The target is the ferric uptake regulation protein from the PVC group: MGRLLEESKVRFDEYLRDKNLRRSARRDKVVDAFLRTERHLSIQELYDLVRKKDKDIGYATVARAVGLMTEAGLCREVDFGEGLTRYEHEYGHEHHDHLVCTGCGAFVEIYSPKLERLQAKLVEEHGYVEESHKLNIFGICPKCQKKQK

The starting nanobody, numbered sequentially along its chain, is: QVQLQESGGGLVQPGGSLRLSCAASGFTSSILAVGWFRQAPGKEREFVAASIVNIPFTNYADSVKGRFTISTDNAKNTVYLQMNSLNSGDTAVYYCAALLLEGEPLIEPESFNYWGQGTQVTVSS

In silico complex, binder last:
Amino acid sequence: MGRLLEESKVRFDEYLRDKNLRRSARRDKVVDAFLRTERHLSIQELYDLVRKKDKDIGYATVARAVGLMTEAGLCREVDFGEGLTRYEHEYGHEHHDHLVCTGCGAFVEIYSPKLERLQAKLVEEHGYVEESHKLNIFGICPKCQKKQK
Amino acid sequence: QVQLQESGGGLVQPGGSLRLSCAASGFTSSILAVGWFRQAPGKEREFVAASIVNIPFTNYADSVKGRFTISTDNAKNTVYLQMNSLNSGDTAVYYCAALLLEGEPLIEPESFNYWGQGTQVTVSS
Repeated sequence: MGRLLEESKVRFDEYLRDKNLRRSARRDKVVDAFLRTERHLSIQELYDLVRKKDKDIGYATVARAVGLMTEAGLCREVDFGEGLTRYEHEYGHEHHDHLVCTGCGAFVEIYSPKLERLQAKLVEEHGYVEESHKLNIFGICPKCQKKQK
Repeated sequence: QVQLQESGGGLVQPGGSLRLSCAASGFTSSILAVGWFRQAPGKEREFVAASIVNIPFTNYADSVKGRFTISTDNAKNTVYLQMNSLNSGDTAVYYCAALLLEGEPLIEPESFNYWGQGTQVTVSS
């Protein structure tokens, strides 16, 4: 957590500098809060977390900070089919699920919002704060299936 | 862009062991998988072993299963091939290879984007 957190903050600062944007103490608090939580957060959830420590923070400030983090590559939008946009860590976080063929070694990245939602629910049900996750599914690809026939 | 250099080849007696190393340099963050192939005189280059970066998966040719072990040291950008119980059929030039595109079969040489120059392994009678 500590090393990745520091690297992510450096990456964000580099992005701000490249865009000629000034540093902001309130935005830094939002970024720090997001980086310390590995959960898939909505803007509302992140706002609730930050305002516990900064009661004067505005929702718009949080929303803008999330937008900047997305542009800087620290997070990305995910849609779990609930009509609510959530954000997950992207930089240094291995969120990518894979299918791997045990016959030939071919592998491809896959993504399923439904699977991500189920994983997040299991983490919450056991009282964990998720730091990362990785899923590998091993099977037989179509080409190798044909060779077995 | 990516350079691979094998080392550790040589002459060994039947039943002996060797450890091959492959040092990667250049734009190594683009490497998705690594493999070892070998080529005996007059034969086609054949698959030996492969590993996927950051996925716990290894694949071996049937002829080397249980005798050879592929491993990696990401901090050193180095791939290893531990070869045990060597026999005359293992005599070949061994090549390290790097794959940059997902979806490609690791058992096929055509899938790999960068190759080392090879290191000779000779199992003498």

Structures and binding effects alike are predictions from evaluating computer-modelled interfaces, not measurements.

The first design is A33E+E104W+L106Y. The binder's A33, in CDR1, packs against target F107. In CDR3, E104 grazes target A106, while L106 lies against target G105 and shares a backbone hydrogen bond with target C104. The combination is predicted to bind far more weakly. No reliable pose emerges, so we can only suspect that a charge beside F107, or the added aromatic bulk, fits poorly.

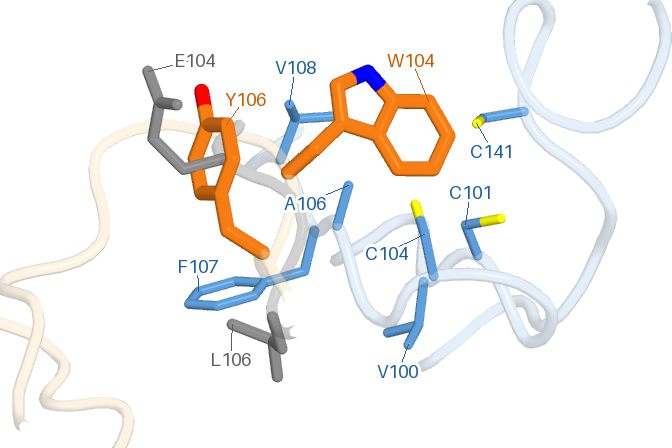
E104W and L106Y (old side chains gray, new orange) are overlaid on the earlier pose near target C104, A106 and F107 (blue). In every panel, a dashed line is a polar contact in that particular model; the text counts only contacts that most of the models share.

Next, E108R reverses a CDR3 charge that just reaches target K147. The calculation strongly disfavors it and yields no trustworthy pose. Repulsion between arginine and lysine is plausible, but so slight a contact hardly explains so large an effect.

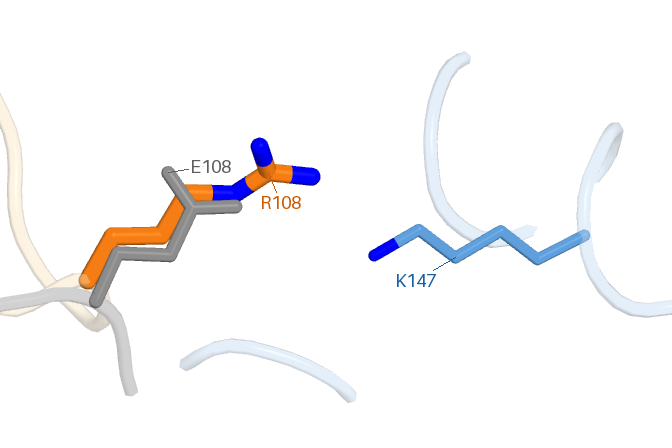
E108R is overlaid on the earlier pose beside target K147.

L32W enlarges a CDR1 leucine that rests on target F107. This mutation is predicted to impair binding. The pose becomes uncertain, perhaps because an indole ring needs more room than this spot offers.

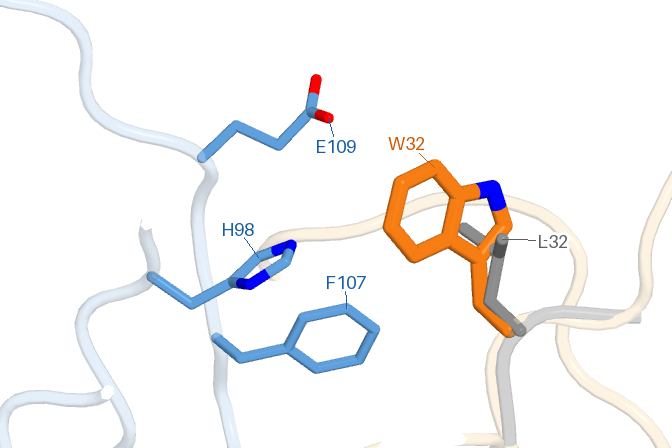
L32W is shown near target H98, F107 and E109.

In CDR2, I52 also touches target F107, and I52S makes it small and polar. The design is predicted to bind worse. There is no dependable pose to inspect, but serine would probably give the aromatic ring less nonpolar cover.

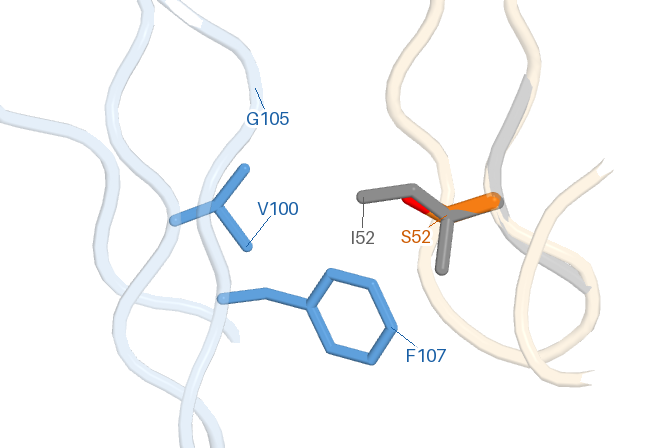
I52S is overlaid on the earlier pose near target V100, G105 and F107.

Now consider P56L+L99E+E102N. In CDR2, P56 brushes target N136 and F138. In CDR3, L99 packs against target F107, while E102 contacts target F107 and V108 and hydrogen-bonds to the backbone of target E109, close to its like charge. Together the mutations are predicted to weaken binding. The model settles on no clear pose; a carboxylate against F107 is one possible cause, but none of the mutations is isolated.

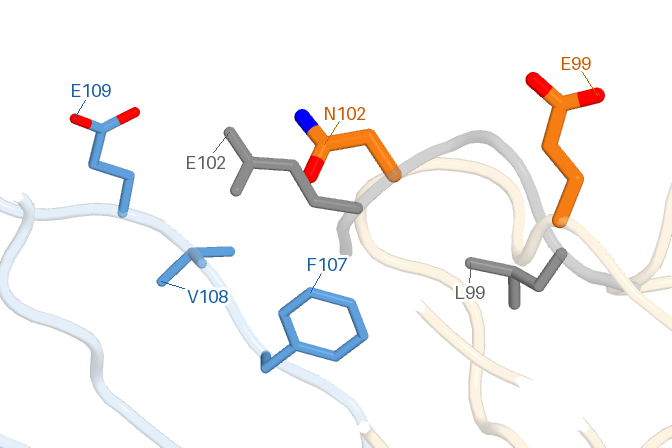
E102N and L99E are overlaid on the earlier pose near target F107, V108 and E109.

L32F+G103E+L106Y alters the leucines that touch target F107 and G105, along with the CDR3 glycine whose backbone bonds to that of target F107. Predicted binding is much worse, again without a reliable pose. Larger side chains may crowd the close approach that backbone pairing requires.

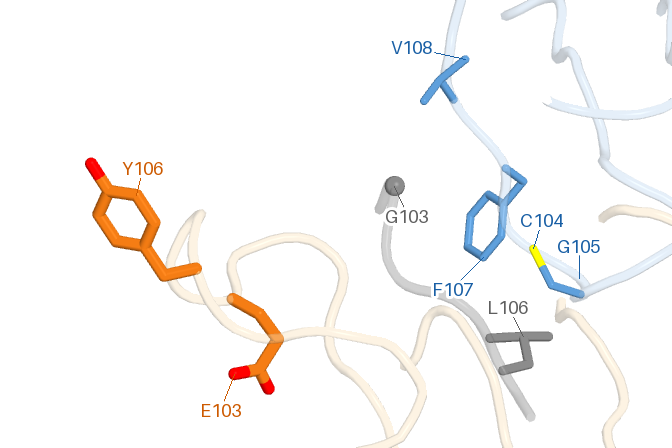
L106Y and G103E are overlaid on the earlier pose near target C104, G105 and F107.

In T58S+E102N+I107T, the CDR2 threonine has no steady target contact, E102 is the glutamate near target E109, and I107 in CDR3 leans on target C104. This design is predicted to bind far more tightly and becomes the running best, with all three mutations carried forward. N102 keeps the contact with target F107 and now hydrogen-bonds to target R36 and E38. S58 stays clear of the target, T107 still meets C104, and the binder's F27 gains contact with target E45. Removing a negative charge among target glutamates is a likely benefit, although this design alone cannot apportion the credit.

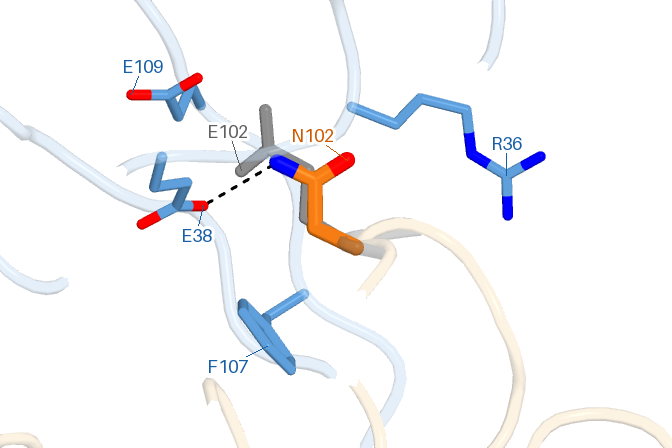
E102N is shown near target R36, E38, F107 and E109, with the old binder overlaid on the new pose.

S30G removes a CDR1 side chain that lightly touches target R39 and H40. The calculation favors the mutation, and it joins the running best. G30 itself only grazes R39, but the binder's F27 now reaches target L41, and its L32 reaches R39. Glycine's flexibility may let the loop settle so that its neighbors pack more closely.

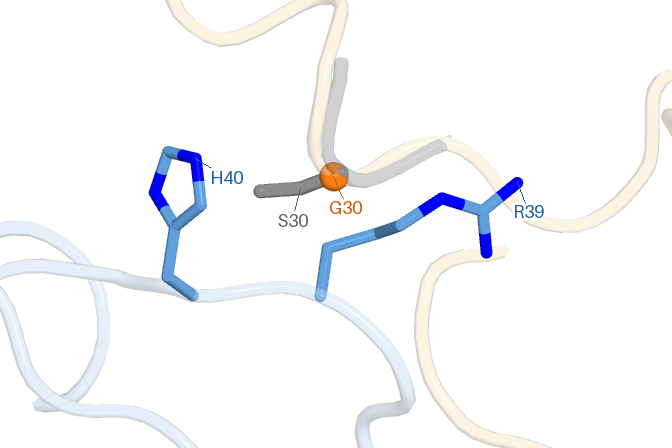
S30G is shown beside target R39 and H40.

The binder's N59, in CDR2, hydrogen-bonds to the backbone of target G103. Making it acidic with N59D is predicted to impair binding severely. D59 scarcely reaches G103, the binder's L32 loses target R39, and N102 loses a bond to the backbone of target R36. Asparagine can donate a hydrogen bond to a backbone carbonyl and aspartate cannot, which probably explains why such similar shapes fare so differently.

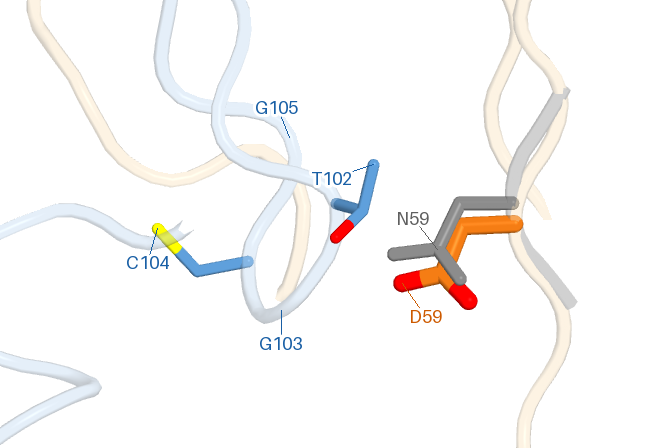
N59D is shown near target T102, G103, C104 and G105.

In the running best, the binder's E104 forms a salt bridge with target R36. With E104L, the design is predicted to bind much more weakly. Leucine only skims target R36 and A106, and the N102 bond to the R36 backbone disappears. The charge pair seems to help hold this stretch of CDR3 in place.

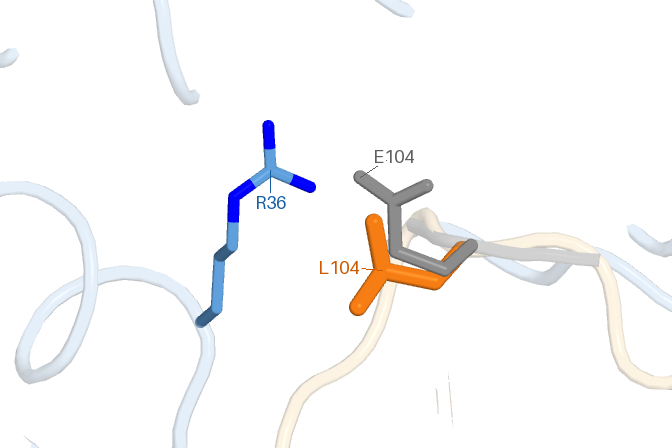
E104L is shown beside target R36.

S29E+N59M+L99G touches every CDR. S29 brushes target R39 and R86, N59 bonds to target G103, and L99 covers target F107. The calculation disfavors this set by a wide margin. E29 gains a hydrogen bond to target H40, but M59 trades its bond for packing on target C104, and G99 has no lasting contact. The binder's A33 also loses F107, while Q1 and L32 lose target D48 and R39. The new bond apparently cannot offset these losses.

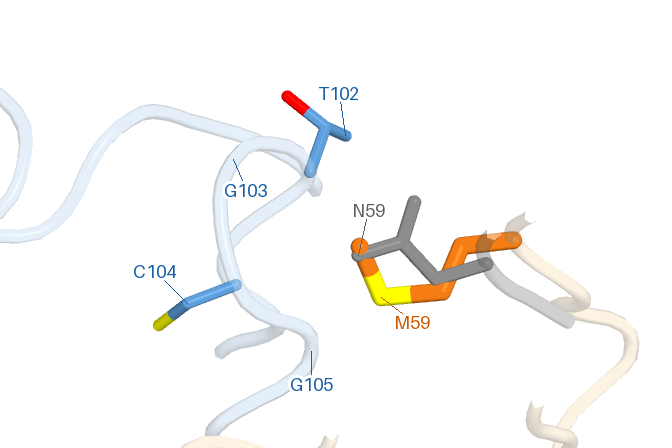
N59M is shown near target T102, G103, C104 and G105.

F57V shrinks a CDR2 residue that spans target V100, T102, G105 and F138. A large drop in binding is predicted. Valine retains only F138, and hydrogen bonds from the binder's N54, N59 and N102 to target K134, G103 and R36 are lost. The ring probably both fills this patch and positions the surrounding binder residues.

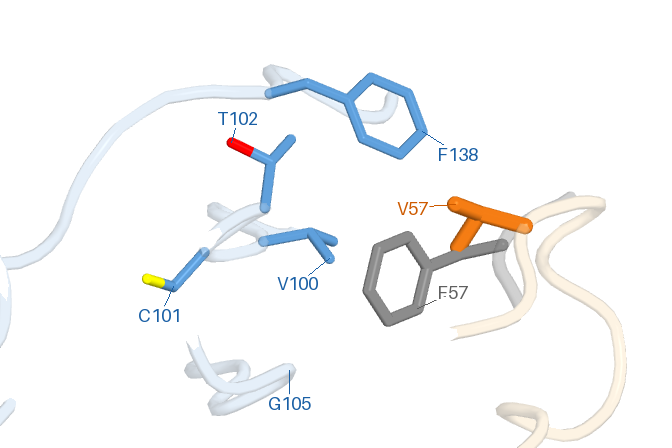
F57V is shown near target V100, T102, G105 and F138.

S29D+L99M+E104L changes the serine near target R39 and R86, the leucine on target F107 and the salt-bridge partner of target R36. It is predicted to bind worse than the running best. D29 makes a backbone hydrogen bond with R39 and M99 preserves the F107 contact, but L104 only grazes target A106. The missing salt bridge is the likely cost. The decline is milder than with E104L alone, so the other mutations may partly compensate.

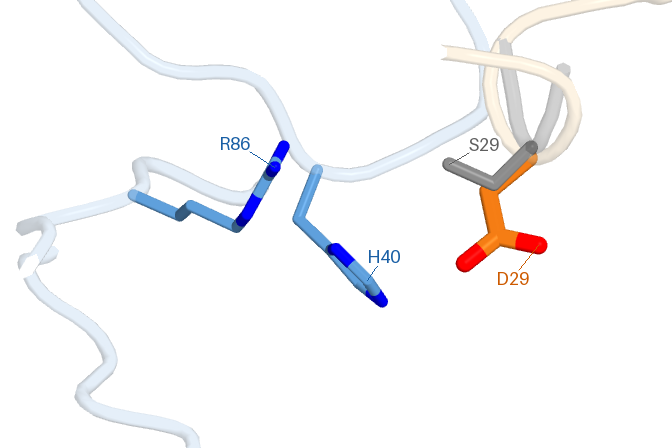
S29D is shown near target H40 and R86.

N102E restores the original glutamate where asparagine packs against target R36 and F107 and hydrogen-bonds to target R36 and E38. The reversal is predicted to impair binding greatly. E102 keeps its backbone bonds to R36 and regains target V108 and the E109 backbone, but its charge lies near both E38 and E109. The binder's L101 also loses R36. This single mutation supports the inference that a neutral amide suits the acidic neighborhood and contributed to the earlier gain.

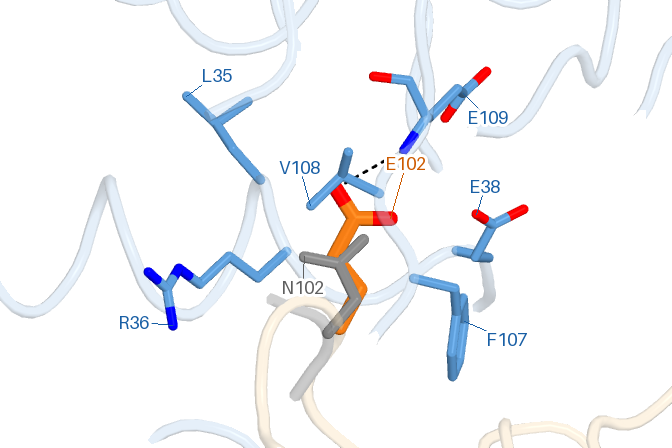
N102E is shown among target R36, E38, F107 and E109.

Next comes L32T+P105V+N113E. L32 now packs against target E38, R39 and F107, while in CDR3, P105 rests on target C104 and N113 on target L49. The design is predicted to bind far worse. T32 loses R39, yet V105 and E113 keep their partners, E113 adds a backbone hydrogen bond with target K52, and further contacts appear elsewhere. The contacts do not explain the result well; losing leucine's reach or proline's rigidity may matter.

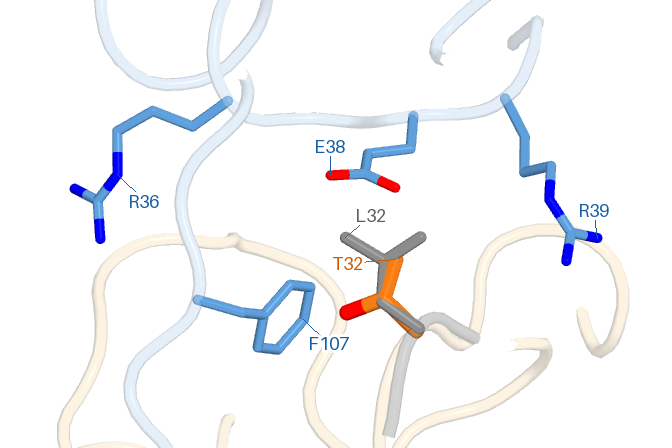
L32T is shown near target R36, E38, R39 and F107.

L32V+G103K+L106G shortens that same CDR1 leucine and replaces the CDR3 residues whose backbones pair with target F107 and C104. The calculation weighs heavily against it, and no convincing pose is found. Adding bulk at binder position 103 while stripping it from 106 could disturb the loop's pairing.

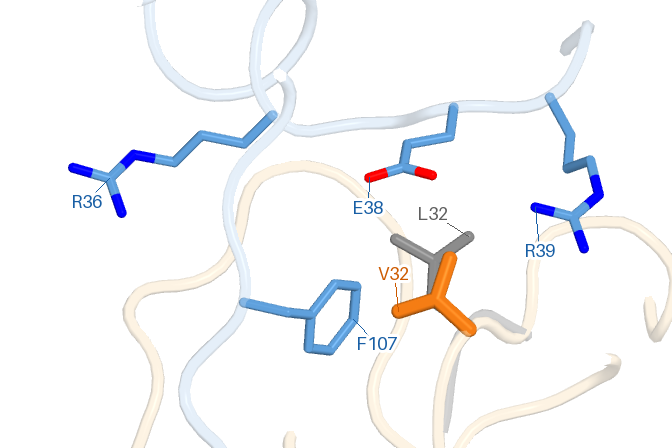
L32V is overlaid on the earlier pose near target E38, R39 and F107.

G30A+G103S+T107L enlarges the binder glycines beside target R39 and F107 and the threonine on target C104. Binding is predicted to be much weaker, with the pose left unresolved. Either glycine may permit a backbone shape that other residues resist, but their effects cannot be separated from that of T107L.

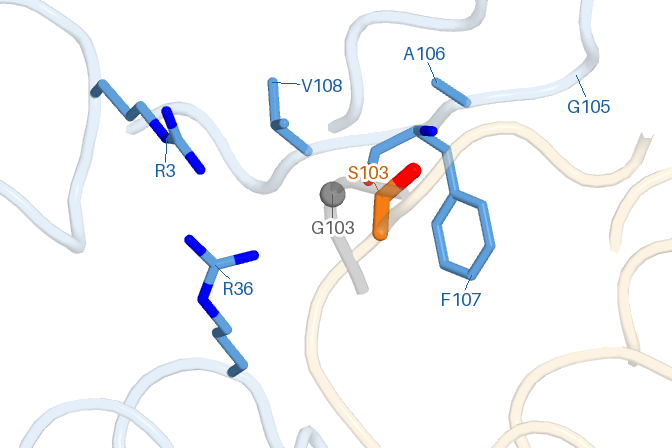
G103S is overlaid on the earlier pose near target R36, A106 and F107.

The best design overall is S30G+T58S+E102N+I107T, which has a confidently modelled interface and is predicted to bind far better than the starting nanobody: QVQLQESGGGLVQPGGSLRLSCAASGFTSGILAVGWFRQAPGKEREFVAASIVNIPFSNYADSVKGRFTISTDNAKNTVYLQMNSLNSGDTAVYYCAALLLNGEPLTEPESFNYWGQGTQVTVSS

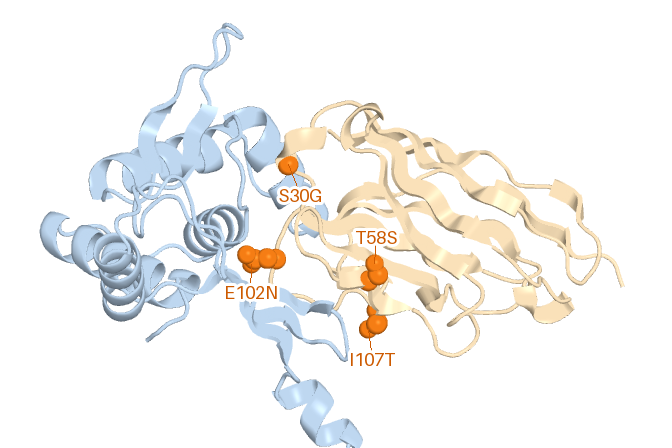
The final complex shows the target in pale blue, the binder in pale orange and the mutated side chains as orange spheres.

On this target, the predictions favor nonpolar cover for F107, supplied by the binder's L32, A33, I52 and L99. Tryptophan at 32 and serine at 52 are each disfavored. The neighboring patch around target V100 and F138 takes the binder's I55 and F57, and position 57 favors the large ring over valine.

Among polar contacts, the predictions favor a hydrogen-bond donor at binder position 59 for the backbone of target G103, a neutral amide at 102 beside target R36 and E38, and a glutamate at 104 to pair with R36. Avoid acidic residues at 59 and 102, leucine at 104 and, on evidence from the starting design, arginine at 108.

Finally, the predictions favor glycine at binder position 30 and an intact backbone pairing of the binder's G103 and L106 with target F107 and C104. Every design altering that pair is predicted to bind far worse, although always with other mutations present, so keeping both is a precaution rather than an established requirement.